Scientist: The target is a GatB/YqeY domain-containing protein from Hyphomicrobium: MRAKISNDLKGAMKAGEKQRVATLRLINAAIQSAEIEAKKDLDDAGILAVMTKMVKQRRDSIEQYTNGGRPDLAETEQAEIAIIEAYLPKQMDESEVAAAVQSAIQEAGAASAKDMGKVMGVLKAKYAGKMDFQKASAAVKAALG

The starting minibinder is: RIRRLEAEARRLFAEAKREQAILDKQIATRRREKRIIDGAGGPTPRSRRAKRERQRLLPVFIARILKIREIHAKIVDVLDELEAARAELARAQQ

Folding the sequences together gives this model.
Amino acid sequence: MRAKISNDLKGAMKAGEKQRVATLRLINAAIQSAEIEAKKDLDDAGILAVMTKMVKQRRDSIEQYTNGGRPDLAETEQAEIAIIEAYLPKQMDESEVAAAVQSAIQEAGAASAKDMGKVMGVLKAKYAGKMDFQKASAAVKAALG
Amino acid sequence: RIRRLEAEARRLFAEAKREQAILDKQIATRRREKRIIDGAGGPTPRSRRAKRERQRLLPVFIARILKIREIHAKIVDVLDELEAARAELARAQQ
């Protein structure tokens, strides 16, 4: 994955794709910053986690820009999300998330909200990068409550 | 040069993390305030207070998001310089 991102950056530079270049440089910088902090190279799972976090932070920013009457700033964030998400596994829809939540509850043997950590552990192990775990957490809480 | 650039990258990343943590807490507060406003069905003392607080803090939230983006742009520049410095060192060692 790291090599693909690096090659795609070089290709985008040659093609003059300015926004794609800027976003790929942000992705590389985020990966390198995480590796410097961890003092080790990230594997593909670590790289996916970095990019998933980048998407979540941008979605949060879009909400605030939109609420503040600044859709101009939100457009930049949306364009960056589209580029980053091209590297992520296909995201699960609400139906698929609901089915996964029910399966994880059964697998963890969860009976109440106190078991939520066990359920989230199962979901994160199986579906890293494929679902929004903040929304999944809400679905788990609703199912157990 | 390499050591200085590495230290600068660590400093900038730490700053970005601190700013992001503050922003995350502020976003959580704004979401709670919106639920209060939406749940009220009309003006109440509690929903009016929540509306005023959201309005007062909105420019602060936008400024913080923009500052975080600025810090990340600086990190990109520092890491580009670090890559160039490392490539230069590698050539000198051949």

All structures and changes in binding here are predictions, not measurements.

In the first trial, does the binder gain or lose affinity with A9T/R69G?

Colleague: It loses predicted affinity, so the starting design remains the baseline. Binder R69 forms salt bridges with target E77 and E80, which glycine cannot make. Position 9 has no steady target contact either way, so the lost bridges are the likelier cause.

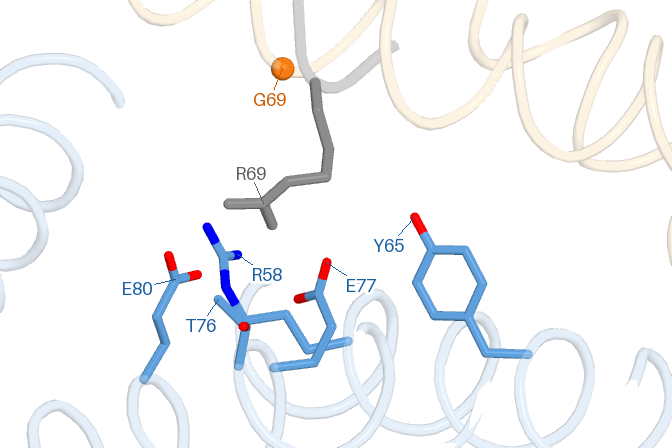
R69G near target R58, E77 and E80, with the old side chain gray, the new one orange and target residues blue. Here and below, any dashes link polar atoms that lie close in one sampled model; some don't hold up in repeat predictions, and the text doesn't count them.

Scientist: Does V76E/D80W raise, lower or preserve binding?

Colleague: It lowers predicted binding. Binder V76 rests against target R25 and L26; glutamate adds a backbone hydrogen bond to R25 but leaves L26. Tryptophan at 80 trades a salt bridge with target R25 for packing against M13 and R25. Either exchange could be responsible.

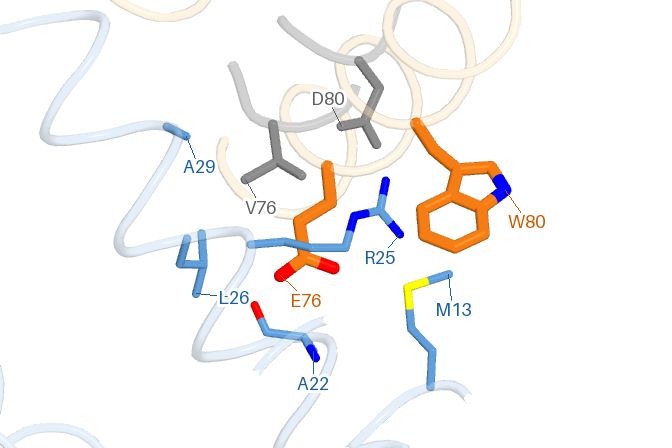
V76E/D80W beside target M13, R25 and L26.

Scientist: Does K17S/V76Y improve binding?

Colleague: No, predicted binding is far worse. The variant cannot be placed reliably on the target, so its contacts are unknown. Serine cannot reproduce binder K17's salt bridge to target E37, and tyrosine may be too bulky for valine's place.

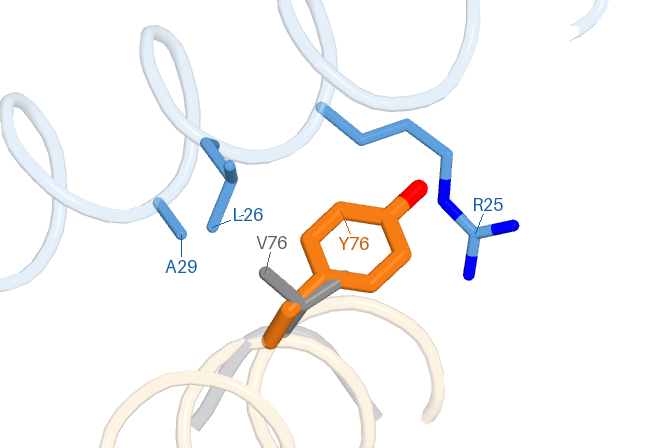
V76Y near target R25, L26 and A29, with the variant laid onto the baseline's pose.

Scientist: Is K17F/L79R bad news for binding?

Colleague: Yes, it is predicted to bind worse. Phenylalanine at 17 loses the salt bridge and packing with target E37. Arginine at 79 keeps leucine's contacts with target A29 and Q32, reaches N28 and hydrogen-bonds to Q32. The missing bridge may outweigh those additions, though neither mutation is tested alone.

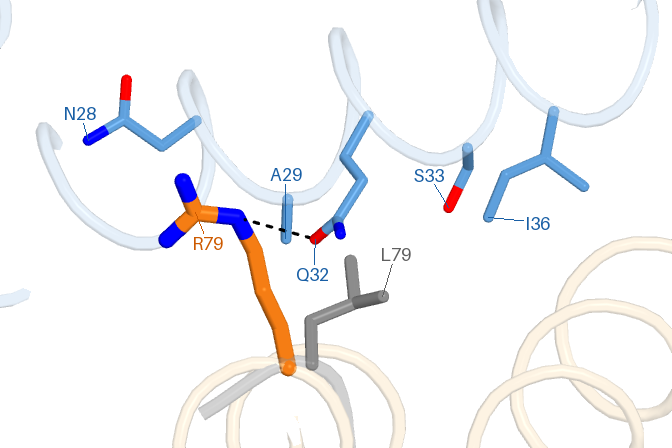
L79R beside target N28, A29 and Q32.

Scientist: Does L58E/D77E gain or lose affinity?

Colleague: Neither; predicted affinity is conserved. Glutamate at 58 keeps leucine's contact with target G68 and adds N67, while position 77 gives up only a glancing contact with target R25.

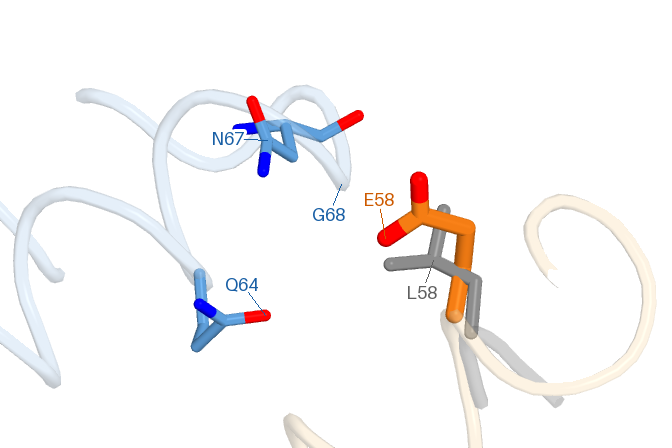
L58E next to target N67 and G68.

Scientist: What does I27T do to binding?

Colleague: It preserves it in the model. Binder I27 lies against target D60 and Q64, whereas the smaller threonine only grazes D60. Other contacts may compensate: binder F61 and I62 meet target Q64, and binder Q20 hydrogen-bonds to target Q57.

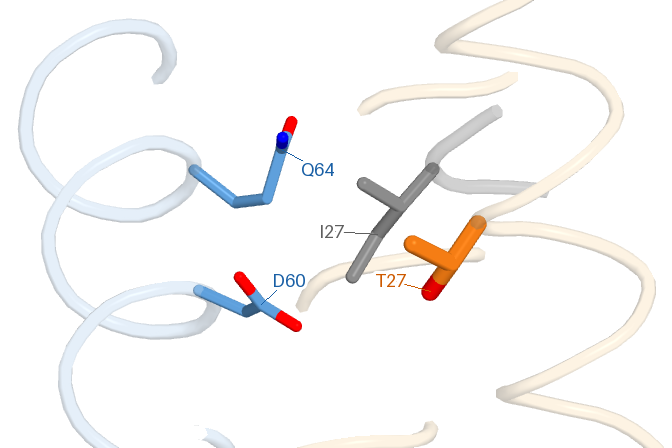
I27T beside target D60 and Q64.

Scientist: Is I75Y/D77E an improvement?

Colleague: No, the prediction is roughly neutral. Tyrosine at 75 turns faint contacts into packing against target A29 and a hydrogen bond to S33. Position 77 drifts from target R25, and binder I65, L66 and R69 lose some packing, perhaps cancelling the gain.

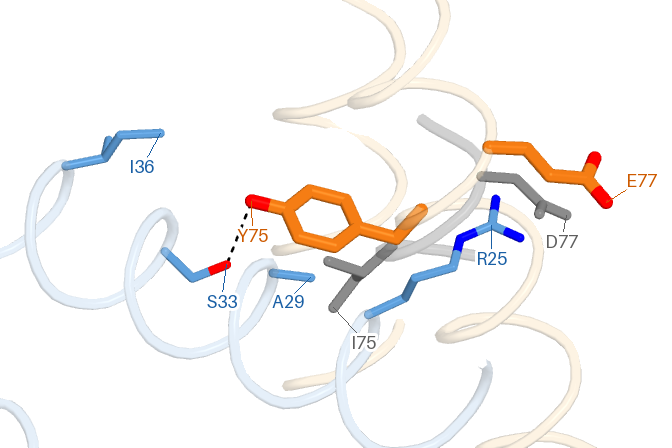
I75Y/D77E with target R25, A29 and S33.

Scientist: Does H72K hurt binding?

Colleague: No, it is expected neither to hurt nor to help. Histidine only brushes target L26, and lysine brushes L26 and Q57, so neither seems to contribute much.

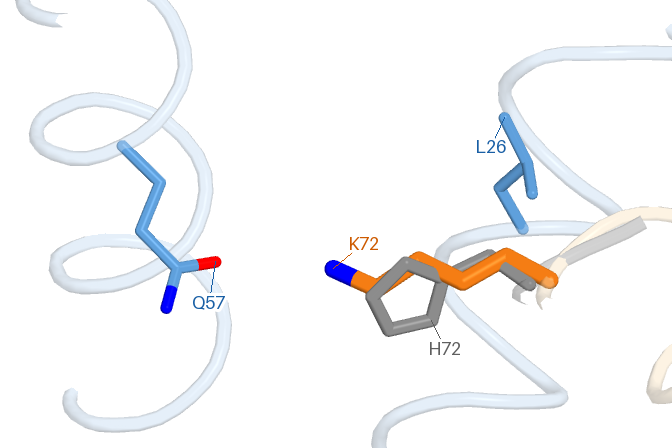
H72K near target L26 and Q57.

Scientist: Is affinity gained or lost with R31H?

Colleague: Neither; computed affinity holds. Binder R31's salt bridges to target D60 and E63 give way to a light touch on E63. The contacts don't explain why that costs so little.

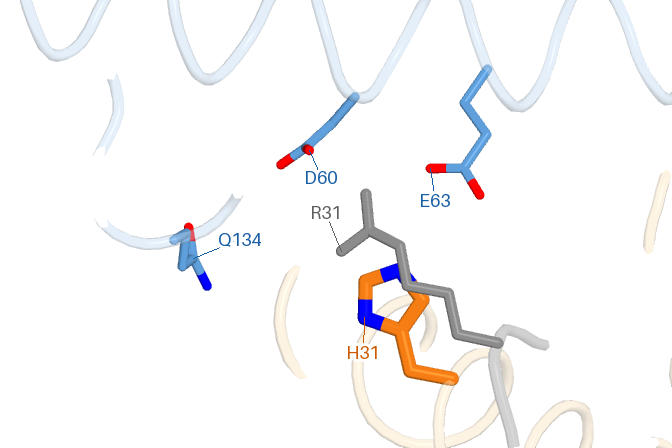
R31H facing target D60 and E63.

Scientist: Does L66I raise, lower or preserve binding?

Colleague: It preserves predicted binding. Leucine leans on target L73, while its isomer only skims Y65 and L73, suggesting that this hydrophobic contact is dispensable. The baseline is still the starting design.

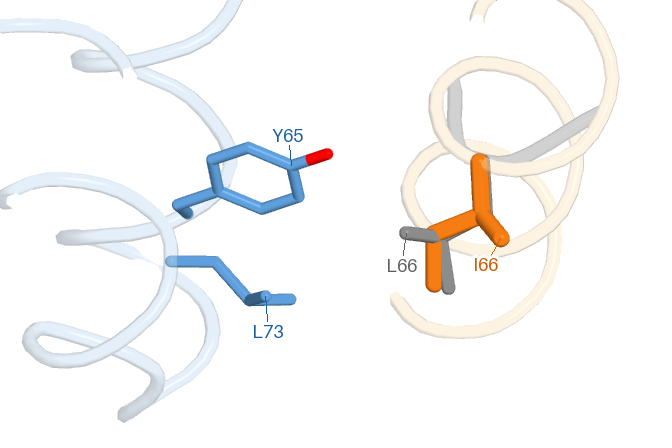
L66I near target Y65 and L73.

Scientist: Does F13I/D80E improve binding?

Colleague: Yes, predicted binding is far better, and this becomes the baseline. Isoleucine at 13 keeps phenylalanine's contacts with target S33 and E37 and adds I36, so a branched aliphatic group may fit that helix better. The longer glutamate at 80 retains the salt bridge to target R25. The trial cannot separate their contributions.

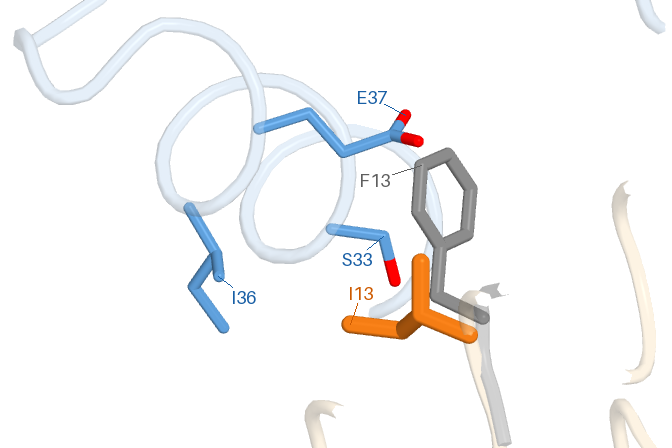
F13I against target S33, I36 and E37.

Scientist: Is L66P/E83N bad news?

Colleague: No, it's good news for predicted binding, and both mutations join the baseline. Binder E83 has no steady partner, but asparagine hydrogen-bonds to target Q32. Proline at 66 drops the contact with target L73. Elsewhere, binder K34 meets target N67, and binder D24 moves away from the like-charged target D60. Proline usually strains a helix, so it may be shifting the fit, but either mutation could account for the gain.

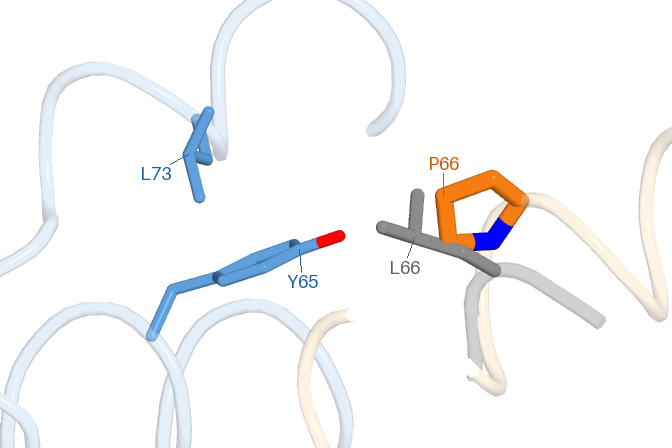
L66P near target Y65 and L73.

Scientist: Does R30L/L58A gain or lose affinity against that baseline?

Colleague: Neither; modelled affinity is about the same. Leucine at 30 still touches target Q64 but lacks arginine's hydrogen bond, and alanine at 58 no longer reaches target G68. Neither interaction appears essential.

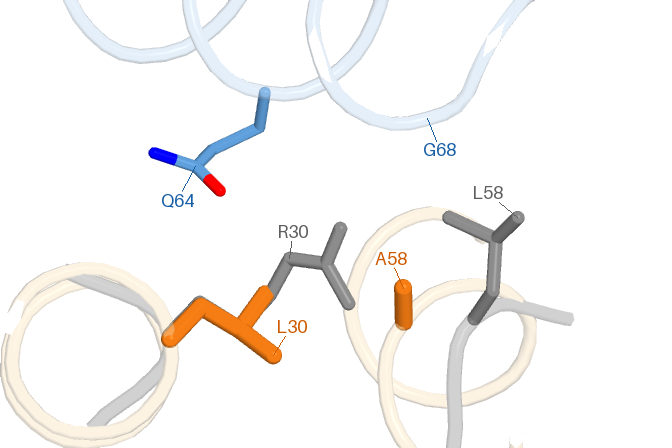
R30L/L58A with target Q64 and G68.

Scientist: Which way, if any, does I27R/V76W move binding?

Colleague: It lowers predicted binding sharply. Arginine at 27 gains a salt bridge to target D60 but leaves Q64. Tryptophan at 76 keeps target R25 and A29 and reaches L9 and N28, but loses L26. Binder Q20, R31 and K34 also lose contacts, suggesting that the larger side chains disturb the wider fit.

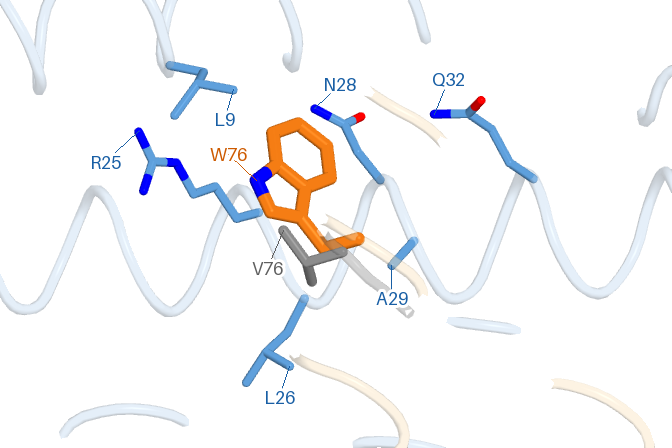
V76W among target L9, R25, L26, N28 and A29.

Scientist: Does F61V improve binding?

Colleague: Yes, predicted binding improves, and the baseline takes this mutation. Both side chains lie against target Q64. With valine, binder R54 hydrogen-bonds to target N67 and binder L58 settles against it, while binder K17, R30 and K34 lose some packing. Removing the ring may let this stretch of helix seat better.

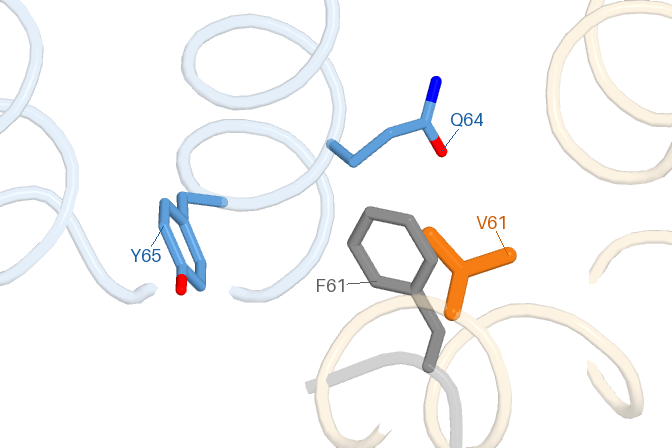
F61V beside target Q64 and Y65.

Scientist: Is R31K bad for binding?

Colleague: No, the prediction is neither good nor bad. Lysine keeps the salt bridge to target D60 and loses the one to E63. As with histidine earlier, the position seems tolerant.

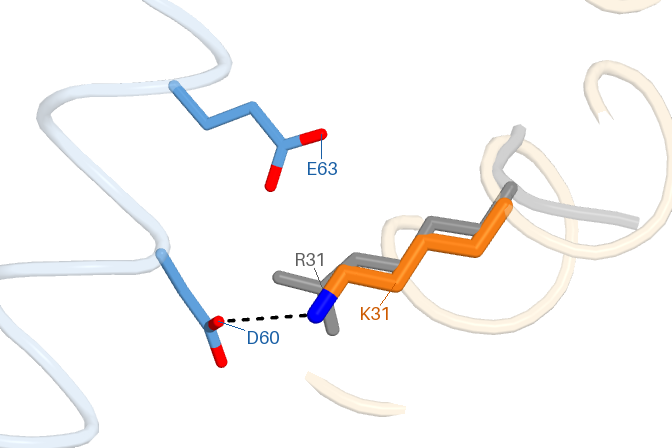
R31K facing target D60 and E63.

Scientist: Does R30M/I62L gain or lose affinity?

Colleague: Neither; expected affinity is conserved. Methionine at 30 gives up the hydrogen bond to target Q64, and binder R54 loses its bond to target N67. Leucine at 62 stays against target Y65 while exchanging G68 for Q64, which may help maintain the fit.

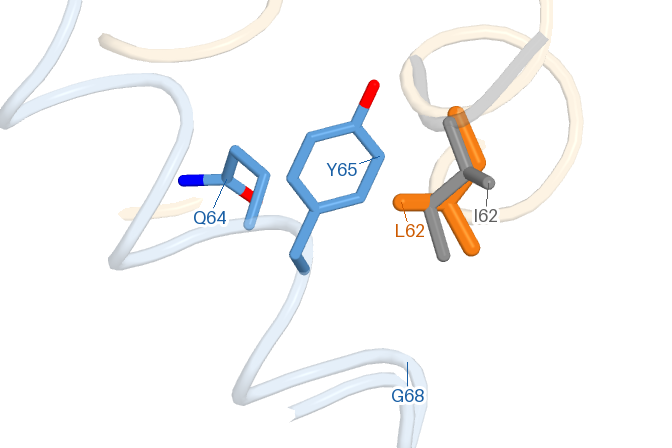
I62L beside target Q64, Y65 and G68.

Scientist: Does V76F/E80W raise, lower or preserve binding?

Colleague: It lowers computed binding. Phenylalanine at 76 keeps target R25 and A29 but loses L26, and tryptophan at 80 finds no steady partner. Target R25 loses its salt bridges to binder positions 77 and 80, so both poorer shape and lost charge pairing may matter.

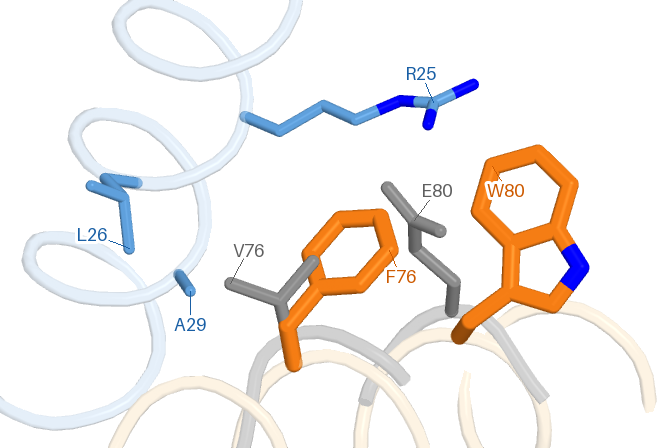
V76F/E80W near target R25, L26 and A29.

Scientist: Which design is best overall?

Colleague: The one carrying F13I/F61V/L66P/D80E/E83N, which is predicted to bind far better than the start and has a confidently modelled interface: RIRRLEAEARRLIAEAKREQAILDKQIATRRREKRIIDGAGGPTPRSRRAKRERQRLLPVVIARIPKIREIHAKIVDVLEELNAARAELARAQQ

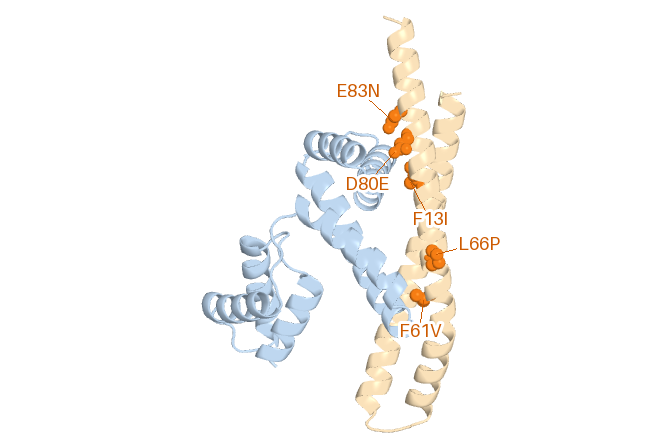
The final complex, with the target pale blue, the binder pale orange and side chains that differ from the start as orange spheres.

Scientist: What does this target want from a binder?

Colleague: The predictions favor compact hydrophobic side chains against its helices: binder I13 on target S33, I36 and E37, binder V61 on target Q64, and binder V76 on target R25, L26 and A29. Around these, they favor complementary polar groups: binder K17 for target E37, binder R69 for target E77 and E80, an acid at binder 80 for target R25, and binder N83 for target Q32. Only V61's benefit is isolated; the rest is inferred from paired mutations.

Binder positions 30, 31, 58 and 72 tolerate the substitutions tried, and 66 needs no steady target contact. The predictions argue against aromatic or acidic residues at 76, which appear only in poorer variants, and against removing the charges at 17, 69 and 80.